# Reading a minibinder interface on an anti-sigma factor antagonist

The binder covers a mostly helical face of the anti-sigma factor antagonist from Paucidesulfovibrio, where a stretch of nonpolar side chains runs beside short loops and is bordered by charged residues. The 93-residue minibinder lays its third and fourth helices across this surface.

Target sequence: MEFTVLEDTDGLRRVVLSGRMDAAGIKEIETAFNEAVGQSPHSVVADMGDVAFMASMGMGLLLRNARELAAQEKRLVLYRPQELVEEVMQIAGLQRLIPIEHDPDQAAARAKEA

Starting binder sequence: STLEKFLKKFFNSDDDDYEEVIRDLMDFLNEQIEENGIKIKNPRYAKLLKILEMNINEFIDEEIDKDDKKENFEILLEFAEKFIERLLEKKEQ

Predicted structure:
């Protein structure tokens, strides 16, 4: 699993996730993800377009970072998860806590709503 | 409730026993499907069930920090419970 932090622009941080968000994949990126996202100086948009699989470990990572951002009056927004990945997250109830958007401008606007 | 039952069992288990709690969850899910006469005919629901089974097996095979285990198990149980509710509402599976 891979994770890339893009250059901060317009008061937002954008990150790109790819691969499998299972226990093995999360173990590879967890420390770097927590530092880059949970401790971000800005609200974060996470591009999930290349995430192929979502498990409870991945959803846990997203929730923990969303809560850490919220404690700093910032927001995590998920951008363009694949259909099945999004359905797994919706069944598990993540969309109630972490916004999901499929339009890049809506994702950015949602992240700035604080 | 079912969620409370598994959470209580999980919190009372030792690290060596948590695998058995996870296997009991798998057996419980399969039993609920059979007892309610549900047949997974919809390919989408078959994929979701497979994903849920993979999620459960992951807890057996991976070392996870104990604090993270609780939250991730709660997420797994929510997924399982809501998936069963979907199957029962449609009665097509």
């Amino acid at each position: 699993m891979e994770f890339t932090v893009l250059e901060d622009t317009d008061g937002l941080r954008r990150v790109v996730l790819s691969g499998r968000m299972d226990a093995a994949g999360i173990k590879e990126i967890e420390t770097a993800f927590n530092e880059a996202v949970g401790q971000s100086p800005h609200s974060v948009v996470a591009d999930m377009g290349d995430v192929a699989f979502m498990a409870s470990m991945g959803m846990g990572l997203l929730l923990r970072n969303a809560r850490e951002l919220a404690a700093q009056e910032k927001r995590l927004v998920l951008y363009r998860p694949q259909e099945l990945v999004e359905e797994v997250m919706q069944i598990a109830g993540l969309q109630r806590l972490i916004p999901i958007e499929h339009d890049p401008d809506q994702a950015a606007a949602r992240a700035k709503e604080a | 409730s079912t969620l409370e039952k598994f959470l209580k069992k999980f919190f009372n288990s030792d690290d060596d026993d948590y695998e058995e709690v996870i296997r009991d969850l798998m057996d419980f899910l399969n039993e609920q499907i059979e007892e309610n006469g549900i047949k997974i005919k919809n390919p989408r629901y078959a994929k979701l069930l497979k994903i849920l089974e993979m999620n459960i097996n992951e807890f057996i095979d991976e070392e996870i920090d104990k604090d993270d285990k609780k939250e991730n198990f709660e997420i797994l149980l929510e997924f399982a419970e809501k998936f069963i509710e979907r199957l029962l509402e449609k009665k097509e599976q």

All structures and outcomes here are computed predictions, untested by experiment. Each mutant is made from, and compared with, the best design so far, called the working design. Changes always refer to binder residues.

## The rim of the interface

Binder K47, in helix 3, rests on the target's L84, and the loop residue E62 lies against the target's A23. What is the predicted effect of K47L/E62R on binding?

Decline. L47 still meets L84, while R62 only grazes A23, and binder N72 picks up the target's S56. Leucine finds no new partner and the charge reversal gains no salt bridge, but either change could be responsible. Neither is kept.

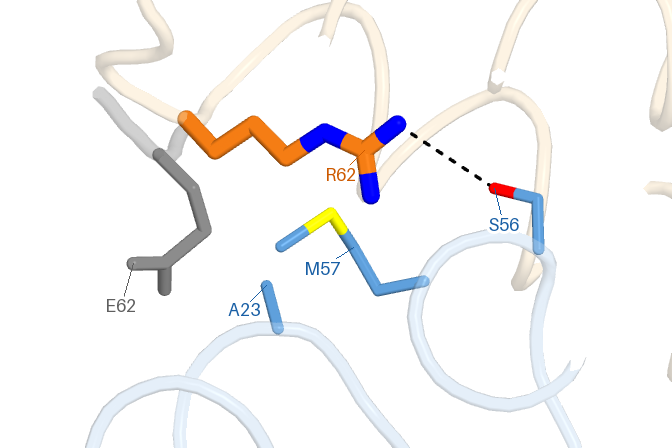
E62R near the target's A23, S56 and M57, with the old side chain gray, the new one orange and target residues blue. In every panel, a dashed line is a polar contact in that particular model; the text follows the consensus of the predictions, so the two can differ.

Binder R86, in helix 4, forms a salt bridge with the target's E87 and leans on its I91. True or false: R86K strengthens predicted binding.

False; it is essentially unchanged. K86 keeps the I91 contact without the salt bridge, which suggests that this ion pair contributes little. R86 stays.

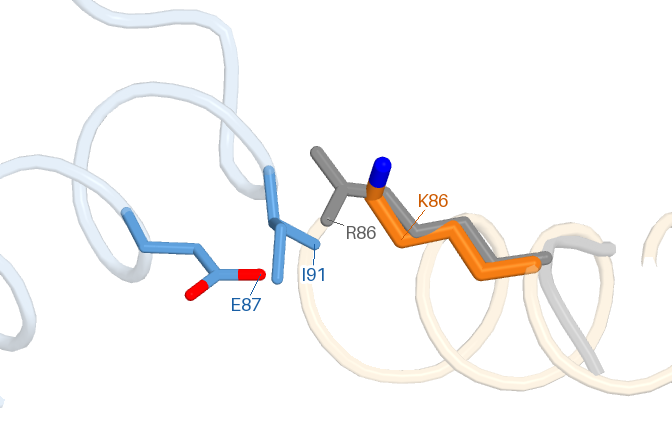
R86K beside the target's E87 and I91.

## Beside the target's D22 and A23

Binder E58, in helix 3, touches the target's D22 and A23 and hydrogen-bonds to the A23 backbone, despite sharing D22's charge. Binder N72, in helix 4, sits on the target's M57. Would E58V/N72K be expected to bind more weakly or more strongly?

Far more weakly, with no reliable placement on the target. Valine cannot make the side-chain hydrogen bond, and lysine may be repelled by the target's nearby R64. The two effects cannot be separated, and both changes are dropped.

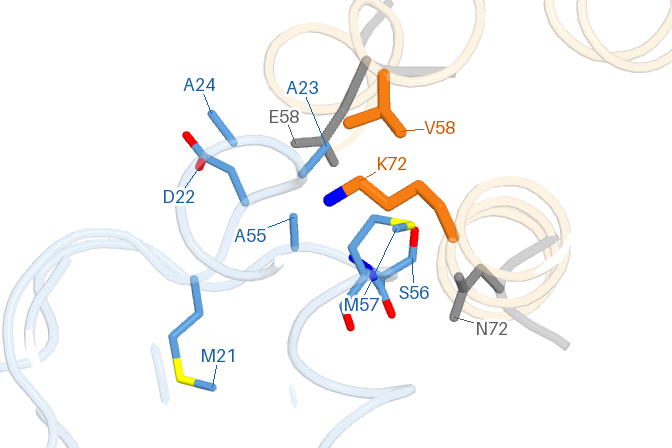
E58V/N72K laid onto the earlier design's pose, near the target's D22, A23, S56 and M57.

E58D shortens that same side chain, which lies against the target's D22 and bonds to A23, by one carbon. What verdict describes the predicted consequence?

Improvement, and a large one. D58 keeps the same partners, including the like charge. Elsewhere, binder N55 gains a hydrogen bond to the target's M54 backbone, E62 moves from the target's A23 to M57, and D68 settles against the target's R64. The shorter, less flexible side chain probably holds its hydrogen bond while letting the binder seat better. E58D enters the working design.

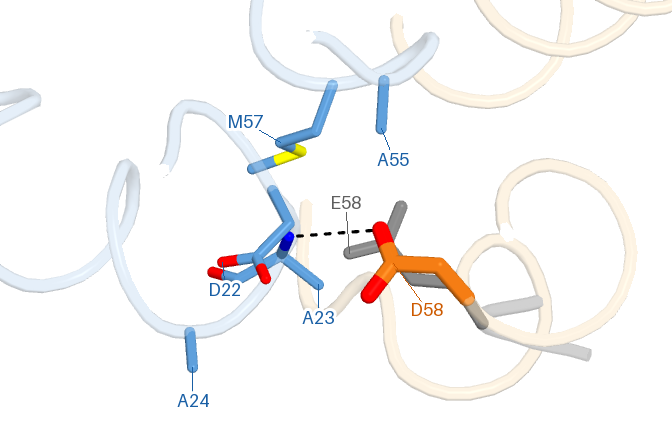
E58D with the target's D22, A23, A24, A55 and M57.

## Helix 4, the central loop and the binder's scaffold

Binder Q32, in helix 2, has no lasting target contact, while K82, in helix 4, lies on the target's I91. True or false: Q32V/K82R is predicted to bind more tightly.

False; modelled binding gets weaker. V32 stays off the target. R82 still reaches I91 but comes close to the target's positive R96, and binder E62 loses M57. Repulsion is plausible, though valine could also unsettle helix 2. The pair is discarded.

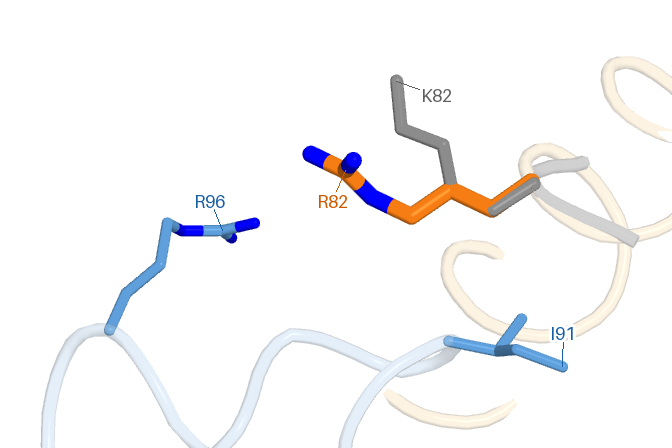
K82R near the target's I91 and R96.

K82I replaces the same lysine on the target's I91 with a branched nonpolar residue. Is predicted binding weaker or stronger?

Much weaker, and the model finds no dependable pose. A nonpolar neighbor evidently does not guarantee that isoleucine will suit. Lysine's slim, flexible chain may cover I91 while leaving its charge in water, a fit that isoleucine and arginine could each miss. K82 stays.

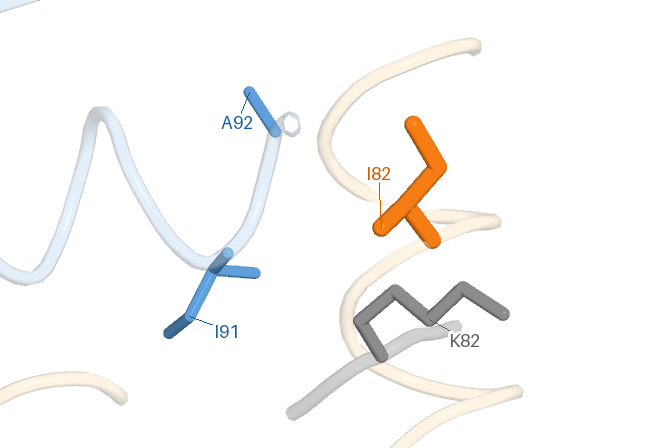
K82I beside the target's I91 and A92.

Binder N55, in helix 3, touches A55 in the target's central loop and hydrogen-bonds to the backbone of target M54 and S56. Sum up the predicted effect of N55D.

Decline, a steep one, leaving no trustworthy pose. Asparagine can both donate and accept hydrogen bonds, whereas aspartate only accepts them and brings a charge that is costly to bury. That probably suits this stretch of backbone poorly, and N55 is retained.

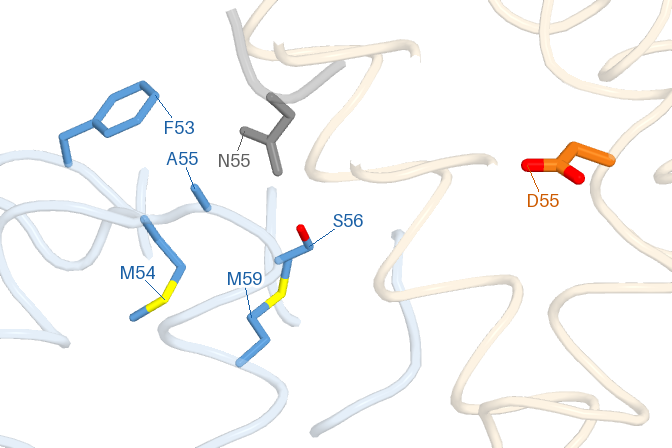
N55D laid onto the earlier design's pose, with the target's F53, M54, A55, S56 and M59.

Neither binder N12, in helix 1, nor A80, in helix 4, touches the target consistently. True or false: N12E/A80T strengthens predicted binding.

True, it improves. Both new residues also stay off the target, but binder F83 now reaches the target's I91. A subtle shift of helix 4 is possible, although the contacts do not really explain the gain or show which change matters. Both join E58D in the working design.

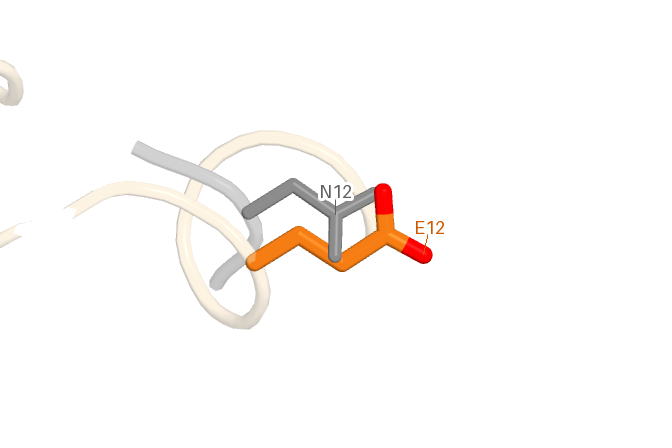
N12E, with no target residue close enough to be drawn.

## Helix 3 along the target's loops

Binder M54, in helix 3, rests on the target's F53. Binder E71, in helix 4, touches the target's L63 and forms salt bridges with its R64 and R67. Should M54Y/E71T bind more weakly or more strongly?

Far more weakly, the model predicts. Y54 keeps F53 and adds a hydrogen bond to the target's D22, but T71 merely brushes L63 and R67, and the salt bridges disappear. Binder N55 also loses its bond to the target's M54. Lost charge pairing and crowding by tyrosine are both candidates, so neither can be blamed alone. The working design stands.

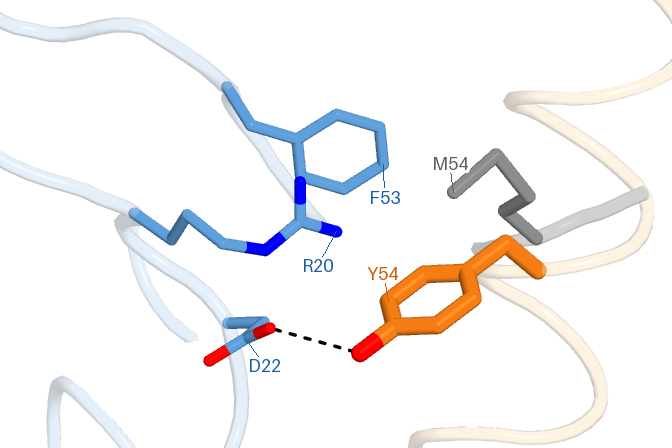
M54Y with the target's R20, D22 and F53.

N55D is now made in the design carrying N12E/A80T, where binder N55 still bonds to the backbone of target M54 and S56. What is predicted here?

Decline. This time a pose is retained: D55 touches A55 and hydrogen-bonds to both the backbone and side chain of S56, but the bond to the target's M54 is gone. Binder D68 also loses its salt bridge with the target's R64. This supports the inference that the loop needs a donor as well as an acceptor, and N55 again stays.

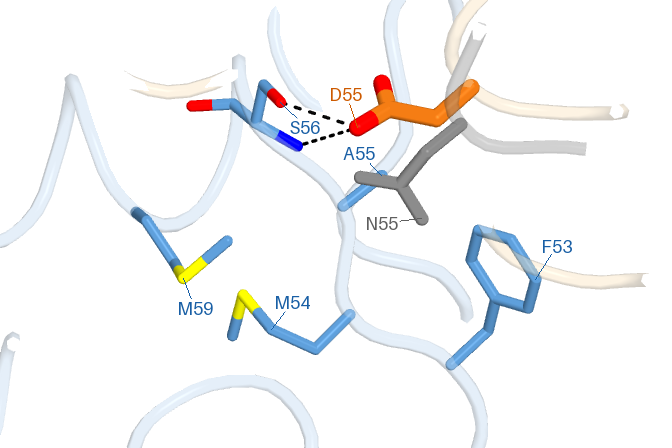
N55D against the target's F53, M54, A55, S56 and M59.

Binder F59, in helix 3, only skims the target's S56. True or false: F59H improves computed binding.

False; it stays about the same. H59 hydrogen-bonds to S56 and touches the target's M57, but the cost of stripping water from a polar ring may cancel these gains. F59 remains.

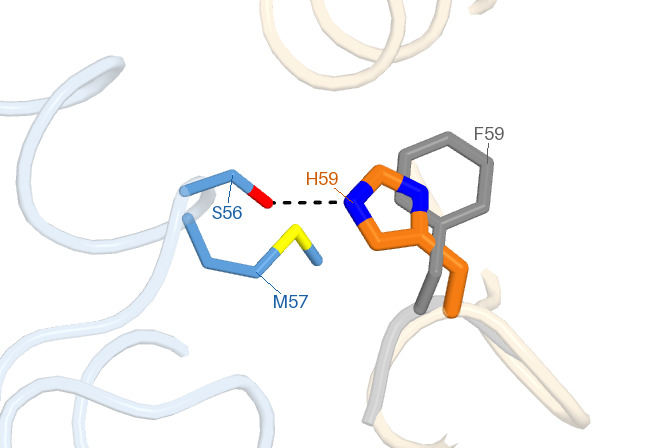
F59H near the target's S56 and M57.

Binder D58 lies against the target's D22 and bonds to the A23 backbone. Would D58F make predicted binding weaker or stronger?

Much weaker. F58 finds no stable contact, binder N55 loses its bond to the target's M54, and R44 leaves the target's L84. Removing the like charge evidently cannot compensate for a bulky ring that lacks the hydrogen bond. D58 is kept.

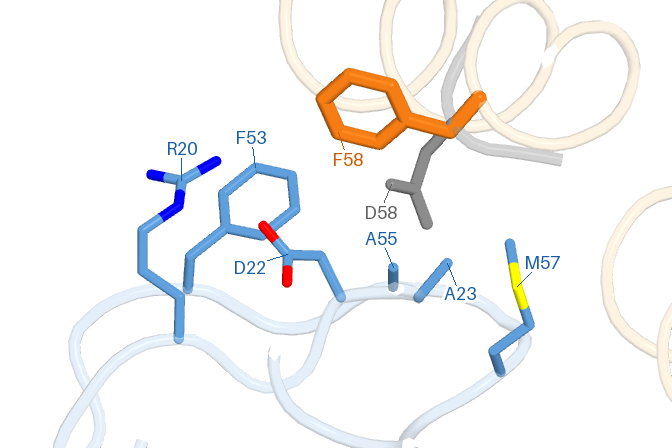
D58F near the target's R20, D22, A23 and F53.

## The nonpolar patch and its flanks

Binder I51, in helix 3, nestles among the target's F53, L84 and V88. Binder E78, in helix 4, touches the target's A92 and pairs with its R96. Which verdict gives the predicted effect of I51D/E78A?

Decline. D51 retains only F53, A78 hardly reaches A92 and has no salt bridge, and binder L48 loses the target's I91. A carboxylate in a greasy patch is probably costly, though the lost ion pair may contribute too. Neither change is kept.

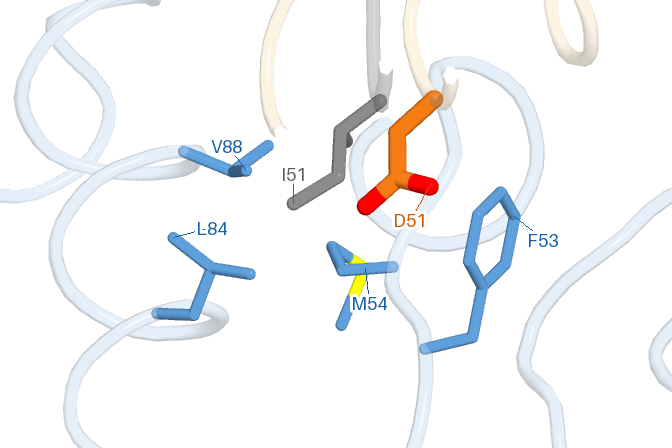
I51D among the target's F53, M54, L84 and V88.

Binder R44, in helix 3, touches the target's E83, L84 and E87, forming salt bridges with both glutamates. Binder I75, in helix 4, sits on the target's S56 and M59. True or false: R44N/I75N is expected to strengthen binding.

False; predicted binding is far weaker, with no convincing pose. The mutant removes a positive charge at the rim and puts a polar group against methionine, and this result alone cannot separate the two. Both are dropped.

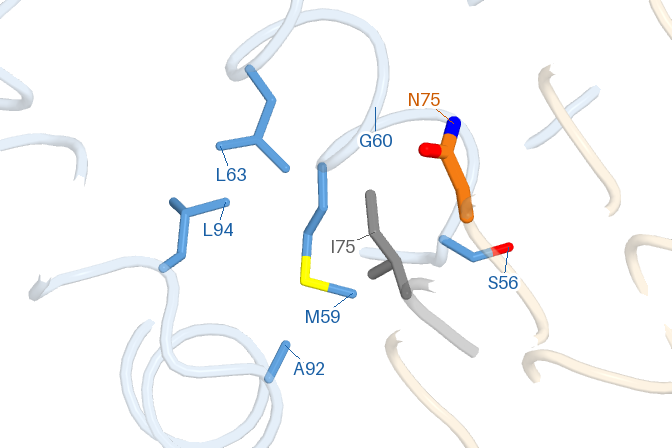
I75N near the target's S56, M59, L63, A92 and L94.

R44N/I64V removes the same arginine from the target's E83 and E87 and trims binder I64, a loop residue on the target's M57. Is it predicted to bind more weakly or more strongly?

Probably neither; the two designs are roughly equal. N44 barely reaches E83, while V64 keeps M57. Unless valine compensates, R44's salt bridges seem dispensable, which points to I75N as the likelier problem in the previous mutant. The working design is unchanged.

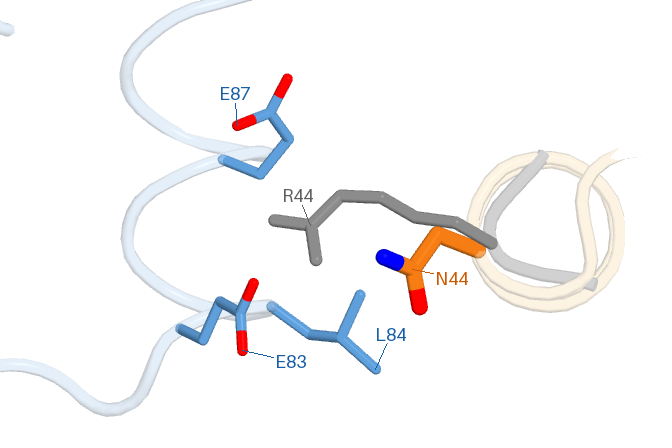
R44N beside the target's E83, L84 and E87.

Binder D58 bonds to the target's A23 backbone, and I75 covers the target's S56 and M59. What does the model predict for D58F/I75E?

Decline, and a large one, with no settled pose. D58F was already very damaging alone, so the effect of I75E is uncertain, although a charge against M59 is unlikely to help. Neither change is adopted.

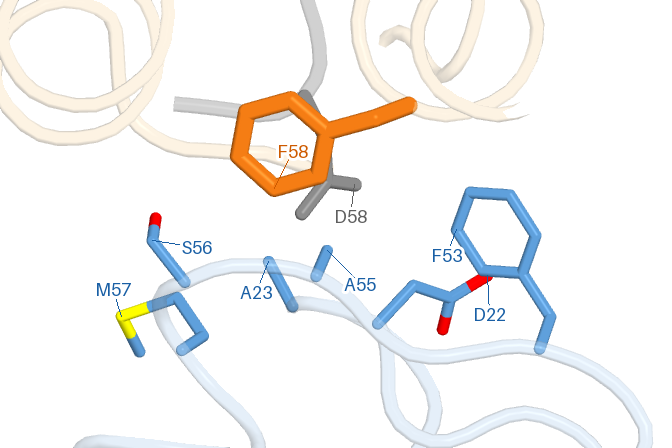
D58F with the target's D22, A23, F53, A55, S56 and M57.

## What this surface wants

The best design overall carries N12E/E58D/A80T. It is predicted to bind far better than the starting design, with a confidently modelled interface.

Final binder sequence: STLEKFLKKFFESDDDDYEEVIRDLMDFLNEQIEENGIKIKNPRYAKLLKILEMNINDFIDEEIDKDDKKENFEILLEFTEKFIERLLEKKEQ

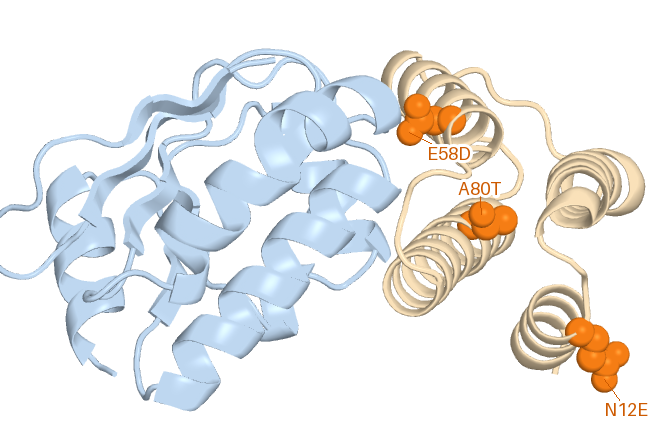
The final complex, with the target pale blue, the binder pale orange and side chains that differ from the start as orange spheres.

The predictions favor compact polar side chains against the target's loop backbone: aspartate at binder position 58 for A23, and asparagine at 55 for M54 and S56. They also favor lysine at binder position 82, over the target's I91.

In the model, binder L48, I51, I75 and F79 supply nonpolar cover for the target's F53, M59, L84, V88 and I91, while acidic D68, E71 and E78 face its R64, R67 and R96. These look worth preserving, although I51, E71, I75 and E78 were changed only in pairs and the others not at all. Binder positions 44, 59, 64 and 86 appear more forgiving.

The predictions argue against a bulky ring at binder position 58, aspartate at 55, isoleucine at 82 and, less certainly, polar residues at 51 or 75. An extra hydrogen bond or salt bridge does not by itself make a design better here.